# Nanobody recognition of the tRNA dimethylallyltransferase MiaA

The target, MiaA from *Elusimicrobium minutum*: MTIIIAGPTAGGKTDLALNLAKLIGGEVVSVDSRQVYKYLTVGTAKPEGEYKNGVYNVDGVNYHLVDFLDLDKTYNTGSFTADASNTAYNINKKGKTAIFAGGTGMYMQSYFGGMDVLPKADQALRAQLADIADKEGKQSLHKMLSEADPESAALIPSGNLHRVMRALEIFKLTGKKASELRTNGFADISQNNFMVYIEWDKEELNKRIEIRTQGMFGGMLKETQDMLAKGYTRNSPGLRSLGYAEVIDFIEGKKTKPEALERIVILTRQYAKRQRTWFARYKNMYKADGSALNAEQILAEYAAWKK

The starting nanobody: QVQLVETGGGLVQPGGSLRLSCTASGFTFSSYWMNWVRQAPGKGLEWLSGINSGGSSTSYADSVKGRFTISRDNAKNTLYLQMNSLQPDDTAVYFCAKVRGYSGYDLFDYWGQGTQVTVSS

The two are predicted to dock like this:
Amino acid sequence: MTIIIAGPTAGGKTDLALNLAKLIGGEVVSVDSRQVYKYLTVGTAKPEGEYKNGVYNVDGVNYHLVDFLDLDKTYNTGSFTADASNTAYNINKKGKTAIFAGGTGMYMQSYFGGMDVLPKADQALRAQLADIADKEGKQSLHKMLSEADPESAALIPSGNLHRVMRALEIFKLTGKKASELRTNGFADISQNNFMVYIEWDKEELNKRIEIRTQGMFGGMLKETQDMLAKGYTRNSPGLRSLGYAEVIDFIEGKKTKPEALERIVILTRQYAKRQRTWFARYKNMYKADGSALNAEQILAEYAAWKK
Amino acid sequence: QVQLVETGGGLVQPGGSLRLSCTASGFTFSSYWMNWVRQAPGKGLEWLSGINSGGSSTSYADSVKGRFTISRDNAKNTLYLQMNSLQPDDTAVYFCAKVRGYSGYDLFDYWGQGTQVTVSS
């Protein structure tokens, strides 16, 4: 028994998921590549909660796959698929509905599609790999590939930086070797799953993102300062979450506060656009008006869908 | 149905004070963070202040810190903004906003219709 709630960043997925869980006695599973990290609450819009009996709890609802990963660890679609399988099994064993809520479309596709999904380009990861190549040489990247995916390394010349980076990108994003992936056509997971997509007018969402970013900067700054004081750096995987690099630039004097804010707004709007483009590929979603969400109405649609 | 109704706007001279109120219905007011935002003529929305569900934590934009005070009365389902030392640049429509979910920084939820504040001699 599963409900999927998708939508853009800051679009109301958490509130809808919690309201549905209260109505049907369900539990929430976060589908967010950033909320997995400990300590980062403000910049990831992690719902405020507390641990009850070892489980993160938000207003009486168990909330899974949030706040568990150290900032120096990576997390990918392979990790998500394994964790989501275990979590959904345990929720269903209790006779409860699992409510998957988030905006990381590649995680949803990987888990619900049941197929190897070739990830799209990740510009931040490519920039990291390019920096390694600039500082340590192309052979250093090819050695990394040899350790991660020796079959690909045997086929890809060390001088072909683009192909080496792509194979490394696939491994880091999926946990699977590019040599072992079997690519199929895109699976429309909305065909076999009840899936809600929270719609927003693009311009209205952009305005709300700007206001949100103004309000969250102070909290992001405090979180970032605390993590830097603990010894984490801009290269810690968790601190590569959207917005934190810009806050670090402010702390280091590379950007003013207005410059950092403007950059965070731009990046957040770009992320929301990528989410909209990704989810537009699913053809049978129930589309909910973000300005007028109604959990009882959505529950009625779910009951009808099951018949 | 969530409703937010702002009142208390009006015309005031520079240096004056106003207290805005926002009455909430259709949700458990005491469970949610609340915010004030404004929109000056011909400008975008500006975040002003936020307050957590219990009222113990507040935050302010630099433009209003020290002059404006956010507060809430959970028994009356009402949010307040005390505005002191008002200047012509404070002329705007003022909105209260319910924060969506249980994160204090998810601002994409319901807005009131707003109340006009005009600071003019």

The site spans the target's Ala10–Gly12 loop, the helix from Thr14 to Lys22, loops bearing Glu48 and Asp59, and a helical stretch from Lys207 to Met216. Numbering runs sequentially along each chain, without an antibody scheme. All structures and outcomes are computed rather than measured, so every effect on binding is a prediction.

Each mutant is built from and compared with the reference, the best design so far. Initially this is the starting nanobody, which cannot be placed reliably on the target.

## 1. L107W

Binder Leu107, in CDR3, has no assignable contacts. With L107W, the binder is predicted to bind just as poorly as before. The larger side chain yields no defined complex, and the reference stands.

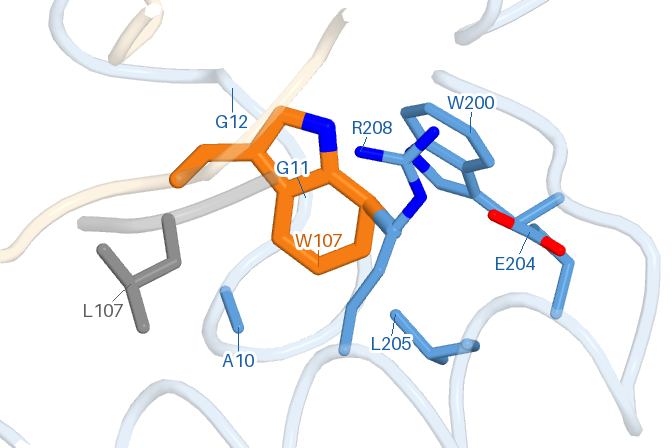
L107W, with the old side chain gray, the new one orange, and target residues including Gly12, Trp200 and Arg208 blue. Dashes in these pictures mark polar contacts in a single prediction; the text follows the consensus of the predictions, so the two can differ.

## 2. S31K

Binder Ser31, in CDR1, likewise has no known partner. Under S31K, predicted binding is far better. A defined complex appears, with Lys31 forming a salt bridge to target Asp59. This pairing may help orient the binder despite the nearby positive charge of target Lys22. The mutant becomes the reference.

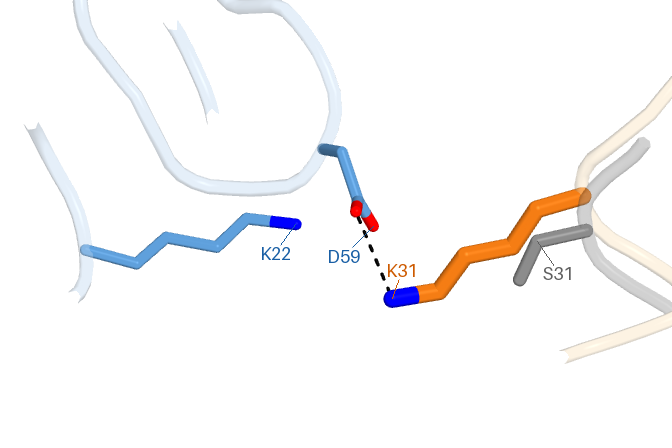
S31K beside target Lys22 and Asp59.

## 3. W33Y+Y102I+S103E

Binder Trp33, in CDR1, hydrogen-bonds to target Glu48. In CDR3, Tyr102 lies against target Leu18 and Val58 and hydrogen-bonds to target Lys22 and Asp59, while Ser103 touches target Ala45. Carrying these mutations, the binder is expected to attach far less firmly. Its placement becomes uncertain, perhaps because isoleucine lacks tyrosine's ring and hydroxyl, though any of the changes could be responsible. None is kept.

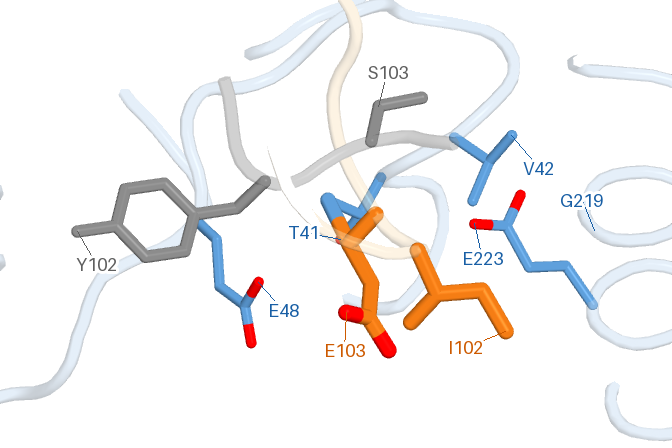
Y102I+S103E near target Val42, Glu48 and Glu223, with the reference overlaid on the mutant's pose.

## 4. K31S+W33H+Y105W

Binder Lys31 pairs with target Asp59, and Trp33 with target Glu48. Tyr105, in CDR3, rests against target Val42, Gly215 and Met216. For this mutant, modelled association is slightly favored over the reference. Ser31 loses the salt bridge, His33 retains a hydrogen bond, and Trp105 keeps tyrosine's partners. The indole may cover that nonpolar patch better, but its contribution is not isolated. All three mutations carry forward.

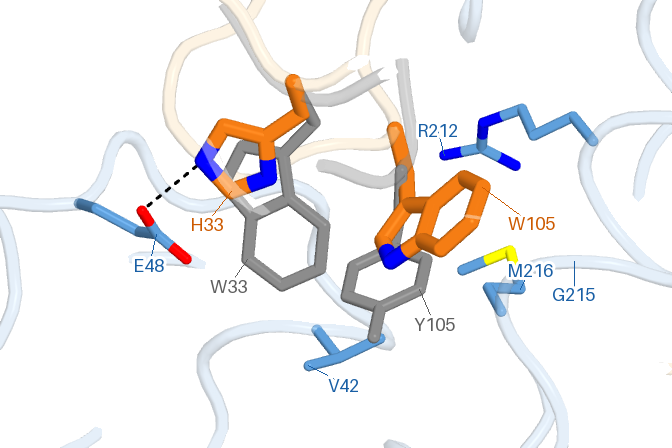
Y105W+W33H with target Val42, Glu48, Arg212, Gly215 and Met216.

## 5. H33W+S57E+S59Y

Binder His33 hydrogen-bonds to target Glu48, whereas Ser57 and Ser59 in CDR2 have no lasting partners. Predicted affinity is roughly maintained. Trp33 both bonds to and lies against the glutamate, and the new CDR2 side chains remain unengaged, which may explain the indifference. The reference is unchanged.

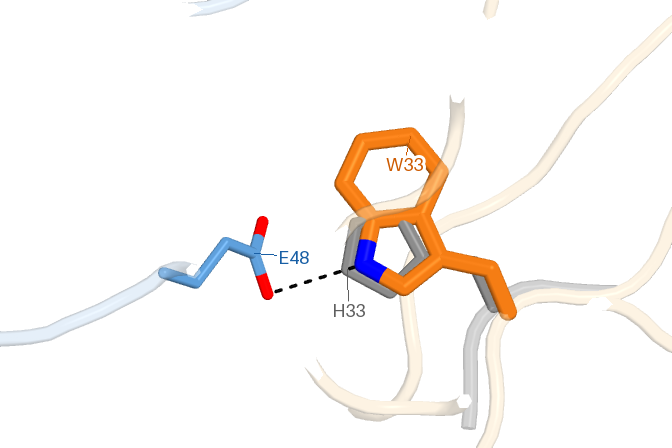
H33W beside target Glu48.

## 6. D106T+L107H

In CDR3, Asp106 touches target Gly12, and Leu107 fits against target Gly11, Gly12 and Trp200. With D106T+L107H, the binder is predicted to bind far less avidly, and the pair is discarded. No reliable complex remains. Polar histidine may suit the leucine's niche poorly, or the glycine-rich loop may prefer a carboxylate near its backbone amides.

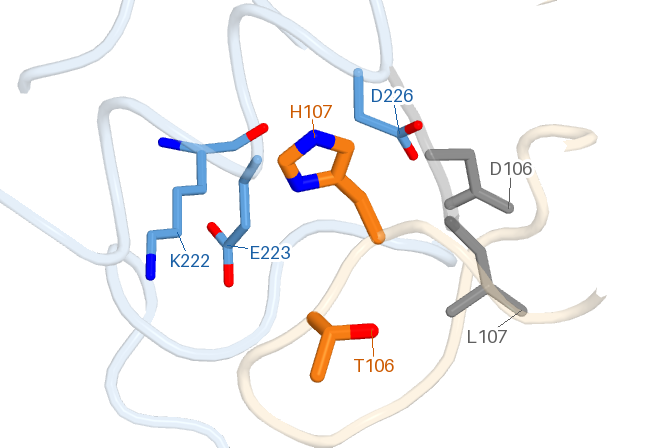
D106T+L107H near target Lys222, Glu223 and Asp226, with the reference overlaid on the mutant's pose.

## 7. H33W+S103A

Binder His33 contacts target Glu48, and Ser103 adjoins target Ala45. Under H33W+S103A, computed binding is far worse, so the reference stays. The binder has no settled orientation. Since mutant 5 tolerates Trp33, suspicion falls on the missing serine hydroxyl, although the contacts reveal no specific role for it.

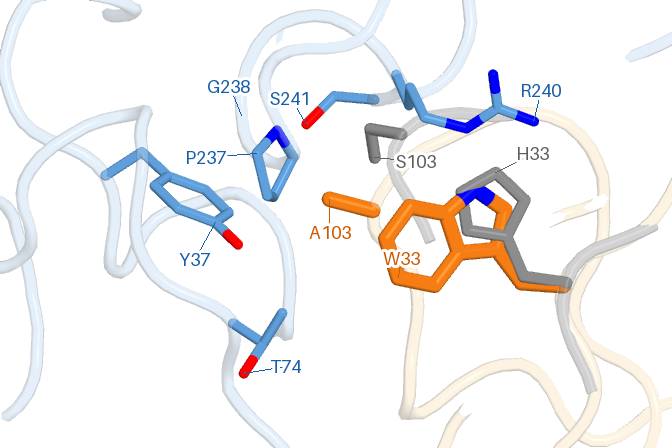
H33W+S103A near target Tyr37, Pro237 and Arg240, with the reference overlaid on the mutant's pose.

## 8. H33W+S103P

The same binder residues change, again at the contacts with target Glu48 and Ala45. This mutant is expected to attach much less firmly and is set aside. Its position is also unresolved. Proline both removes the hydroxyl and restricts the backbone, so serine may support the shape of CDR3.

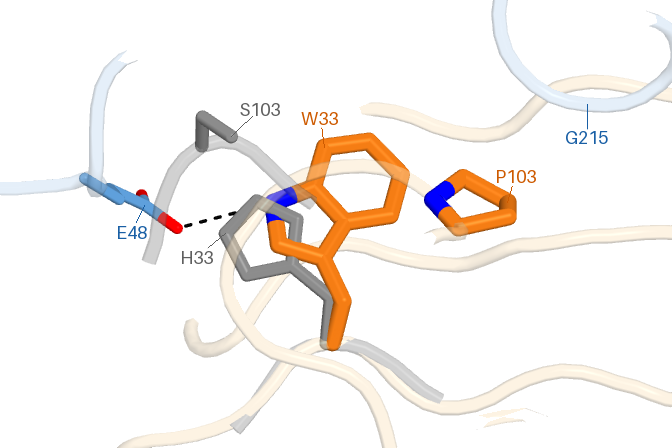
H33W+S103P near target Glu48 and Gly215, with the reference overlaid on the mutant's pose.

## 9. H33W+N52K

Binder His33 bonds to target Glu48, while Asn52 in CDR2 is unengaged. With H33W+N52K, predicted association is favored over the reference. Trp33 now lies against the glutamate and Lys52 forms a salt bridge to it. Binder Ser103 and Asp106 also reach target Thr14. Charge pairing is a plausible reason, since restoring Trp33 in mutant 5 brings no clear gain. This becomes the reference.

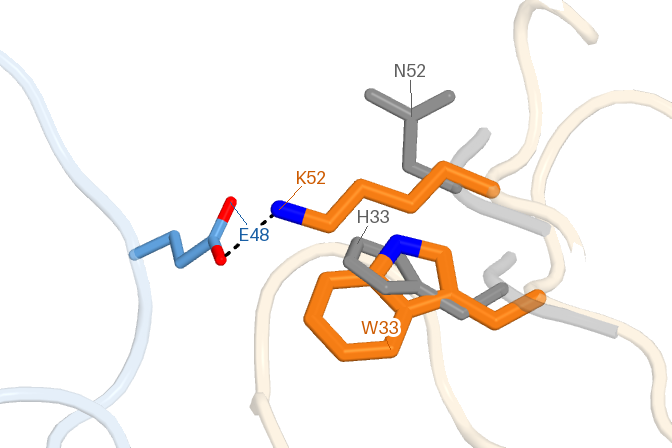
H33W+N52K beside target Glu48.

## 10. K52N+F108M

Binder Lys52 pairs with target Glu48. Phe108, in CDR3, touches target Ile211 and bonds through its backbone to target Arg208. Predicted affinity worsens greatly, and neither mutation is kept. Met108 preserves phenylalanine's contacts, but the salt bridge disappears and framework Leu45 leaves target Lys207. The lost charge, the lost ring or both may be responsible.

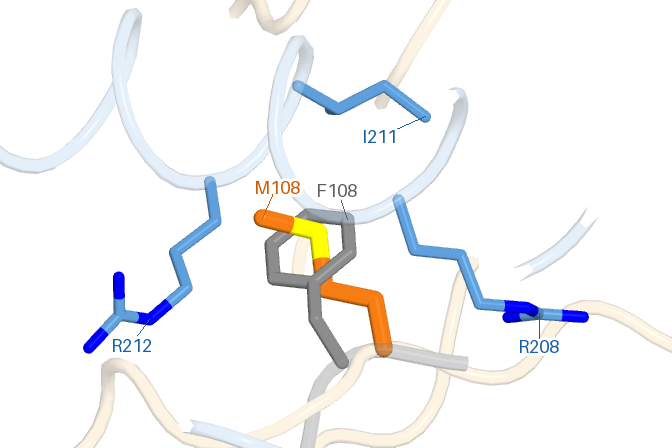
F108M with target Arg208, Ile211 and Arg212.

## 11. K52R+S57D

Binder Lys52 bridges to target Glu48, and Ser57 has no persistent contact. With K52R+S57D, the modelled binder probably binds less avidly, and the reference holds. Arg52 keeps the salt bridge and Asp57 finds no partner. Contacts elsewhere are both gained and lost, offering no clear explanation.

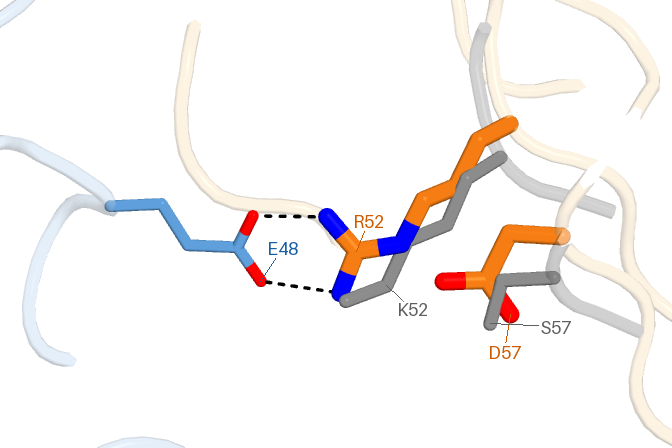
K52R+S57D with target Glu48.

## 12. S31K+N35H

Neither Ser31 nor Asn35 in CDR1 consistently touches the target. Under S31K+N35H, predicted binding is slightly better, and both carry forward. Lys31 sits near target Lys22 without its earlier salt bridge, and His35 remains unengaged. Framework Trp111 gains contact with target Ile211, so the benefit may be indirect.

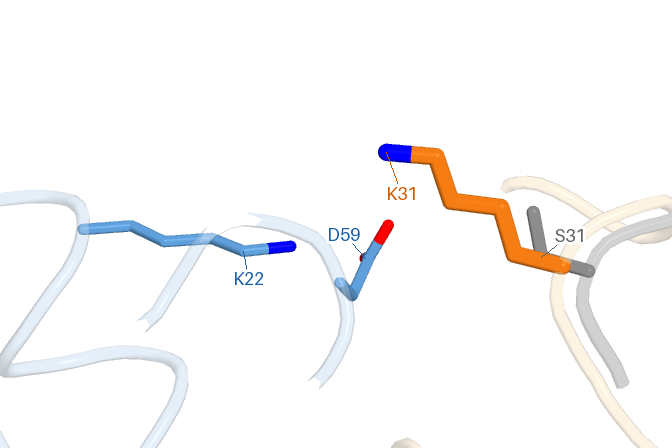
S31K with target Lys22 and Asp59.

## 13. W33R+K52R+R100Y+D106L+L107Y

Binder Trp33 and Lys52 engage target Glu48. In CDR3, Arg100 contacts target Asp15, Gly290 and Leu293, Asp106 bonds to the backbone of target Asp15, and Leu107 meets the target's glycine-rich loop and Trp200. Carrying all five mutations, the binder is expected to attach far less firmly. It adopts no dependable pose, possibly because CDR3 loses polar anchors while gaining bulk. The set is dropped.

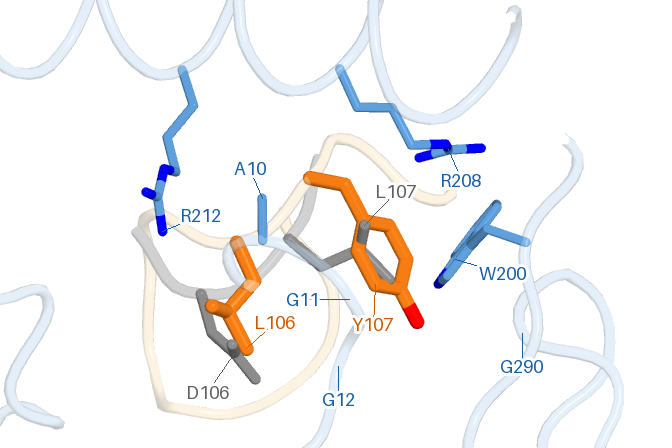
D106L+L107Y with target Gly12, Trp200, Arg208 and Arg212.

## 14. K31S+G50A+K52N

Binder Lys31 lies near target Lys22, Gly50 in CDR2 has no partner, and Lys52 pairs with target Glu48. The mutant's computed association is on par with the reference, which is retained. None of the new residues engages the target. Relief of repulsion may offset the lost salt bridge, or that bridge may matter little here.

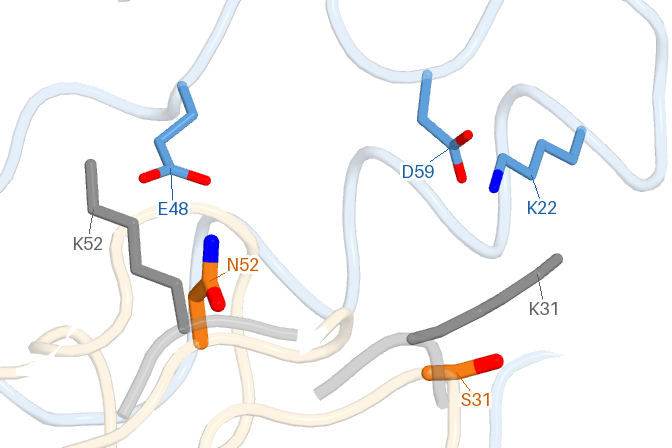
K31S+K52N with target Lys22, Glu48 and Asp59.

## 15. W33Y+R100L+G101Y+L107Y

Binder Trp33 touches target Glu48, Arg100 and the Gly101 backbone engage target Asp15, and Leu107 sits by target Gly12 and Trp200. Predicted affinity falls sharply, and the mutant is rejected. Tyr33 hydrogen-bonds to target Glu48, Tyr107 to target Arg208, and Tyr101 reaches target Leu18 and Pro47. However, Leu100 lacks arginine's contacts with target Gly290 and Leu293, binder Tyr102 leaves target Leu18, and framework Trp47 leaves target Ile211. The new rings may displace more useful interactions.

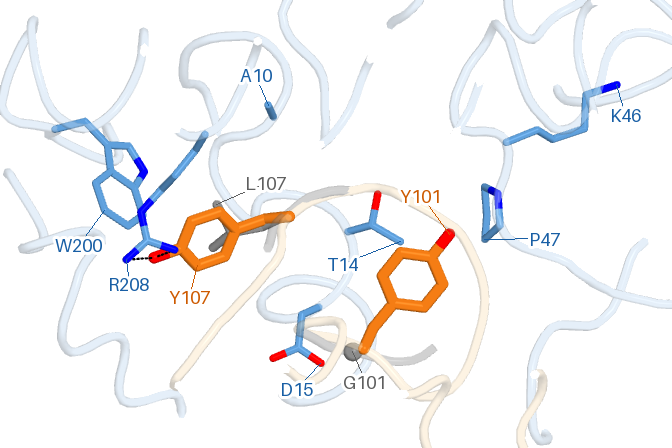
G101Y+L107Y with target Thr14, Asp15, Pro47, Trp200 and Arg208.

## 16. K52N+S53R+S56D+S59F+G101Q

Binder Lys52 pairs with target Glu48, the three CDR2 serines are unengaged, and the Gly101 backbone bonds to target Asp15. With these mutations, the binder is predicted to bind slightly more avidly. Arg53 takes over the salt bridge, Gln101 keeps the backbone bond, and Asn52, Asp56 and Phe59 lack stable partners. Binder Trp33 gains a hydrogen bond to target Glu48, and Tyr102 to target Asn19. This polar network may explain the gain, though no mutation is isolated. All are kept.

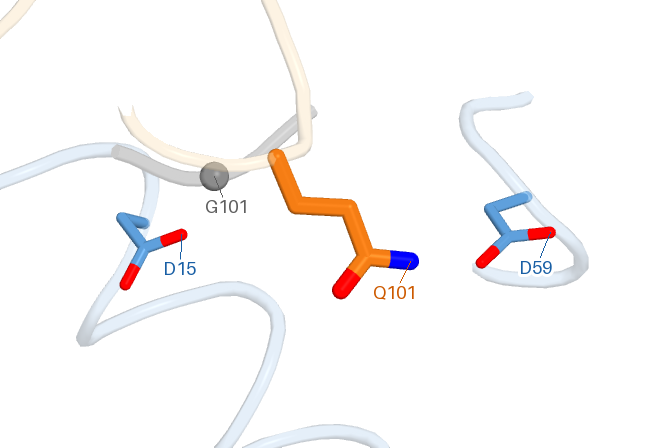
G101Q with target Asp15 and Asp59.

## What the target favors

Mutant 16 is the best design overall, predicted to bind far better than the start, from which it differs by S31K+N35H+S53R+S56D+S59F+G101Q+Y105W.

Its sequence: QVQLVETGGGLVQPGGSLRLSCTASGFTFSKYWMHWVRQAPGKGLEWLSGINRGGDSTFYADSVKGRFTISRDNAKNTLYLQMNSLQPDDTAVYFCAKVRQYSGWDLFDYWGQGTQVTVSS

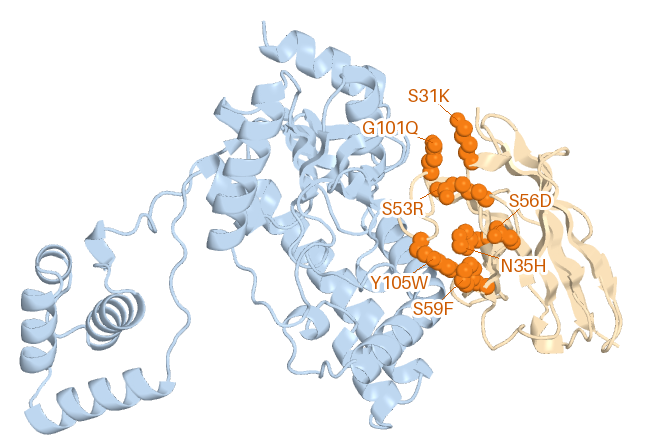
The final complex, with the target pale blue, the binder pale orange and side chains that differ from the start as orange spheres.

The predictions favor an interface carried by CDR3. Arg100 offers a positive charge to target Asp15, and Tyr102 offers a ring to target Leu18 and Val58 and hydrogen bonds to target Asn19 and Lys22. An aromatic residue at binder position 105 covers target Val42, Gly215 and Met216, while aliphatic Leu107 fits against target Gly12 and Trp200.

Binder Phe108 and framework Leu45, Trp47 and Trp111 form a hydrophobic face around target Ile211, and framework Asp62 pairs with target Lys257. These framework positions are untested by mutation. Target Glu48 is well served by binder Trp33 and a basic residue at 52 or 53, although that charge is not always needed.

The predictions disfavor alanine or proline at binder position 103, as well as the combinations that replace Arg100, Tyr102, Asp106, Leu107 or Phe108, though individual blame remains uncertain. They also caution against crowding CDR3 with new rings at the expense of existing contacts.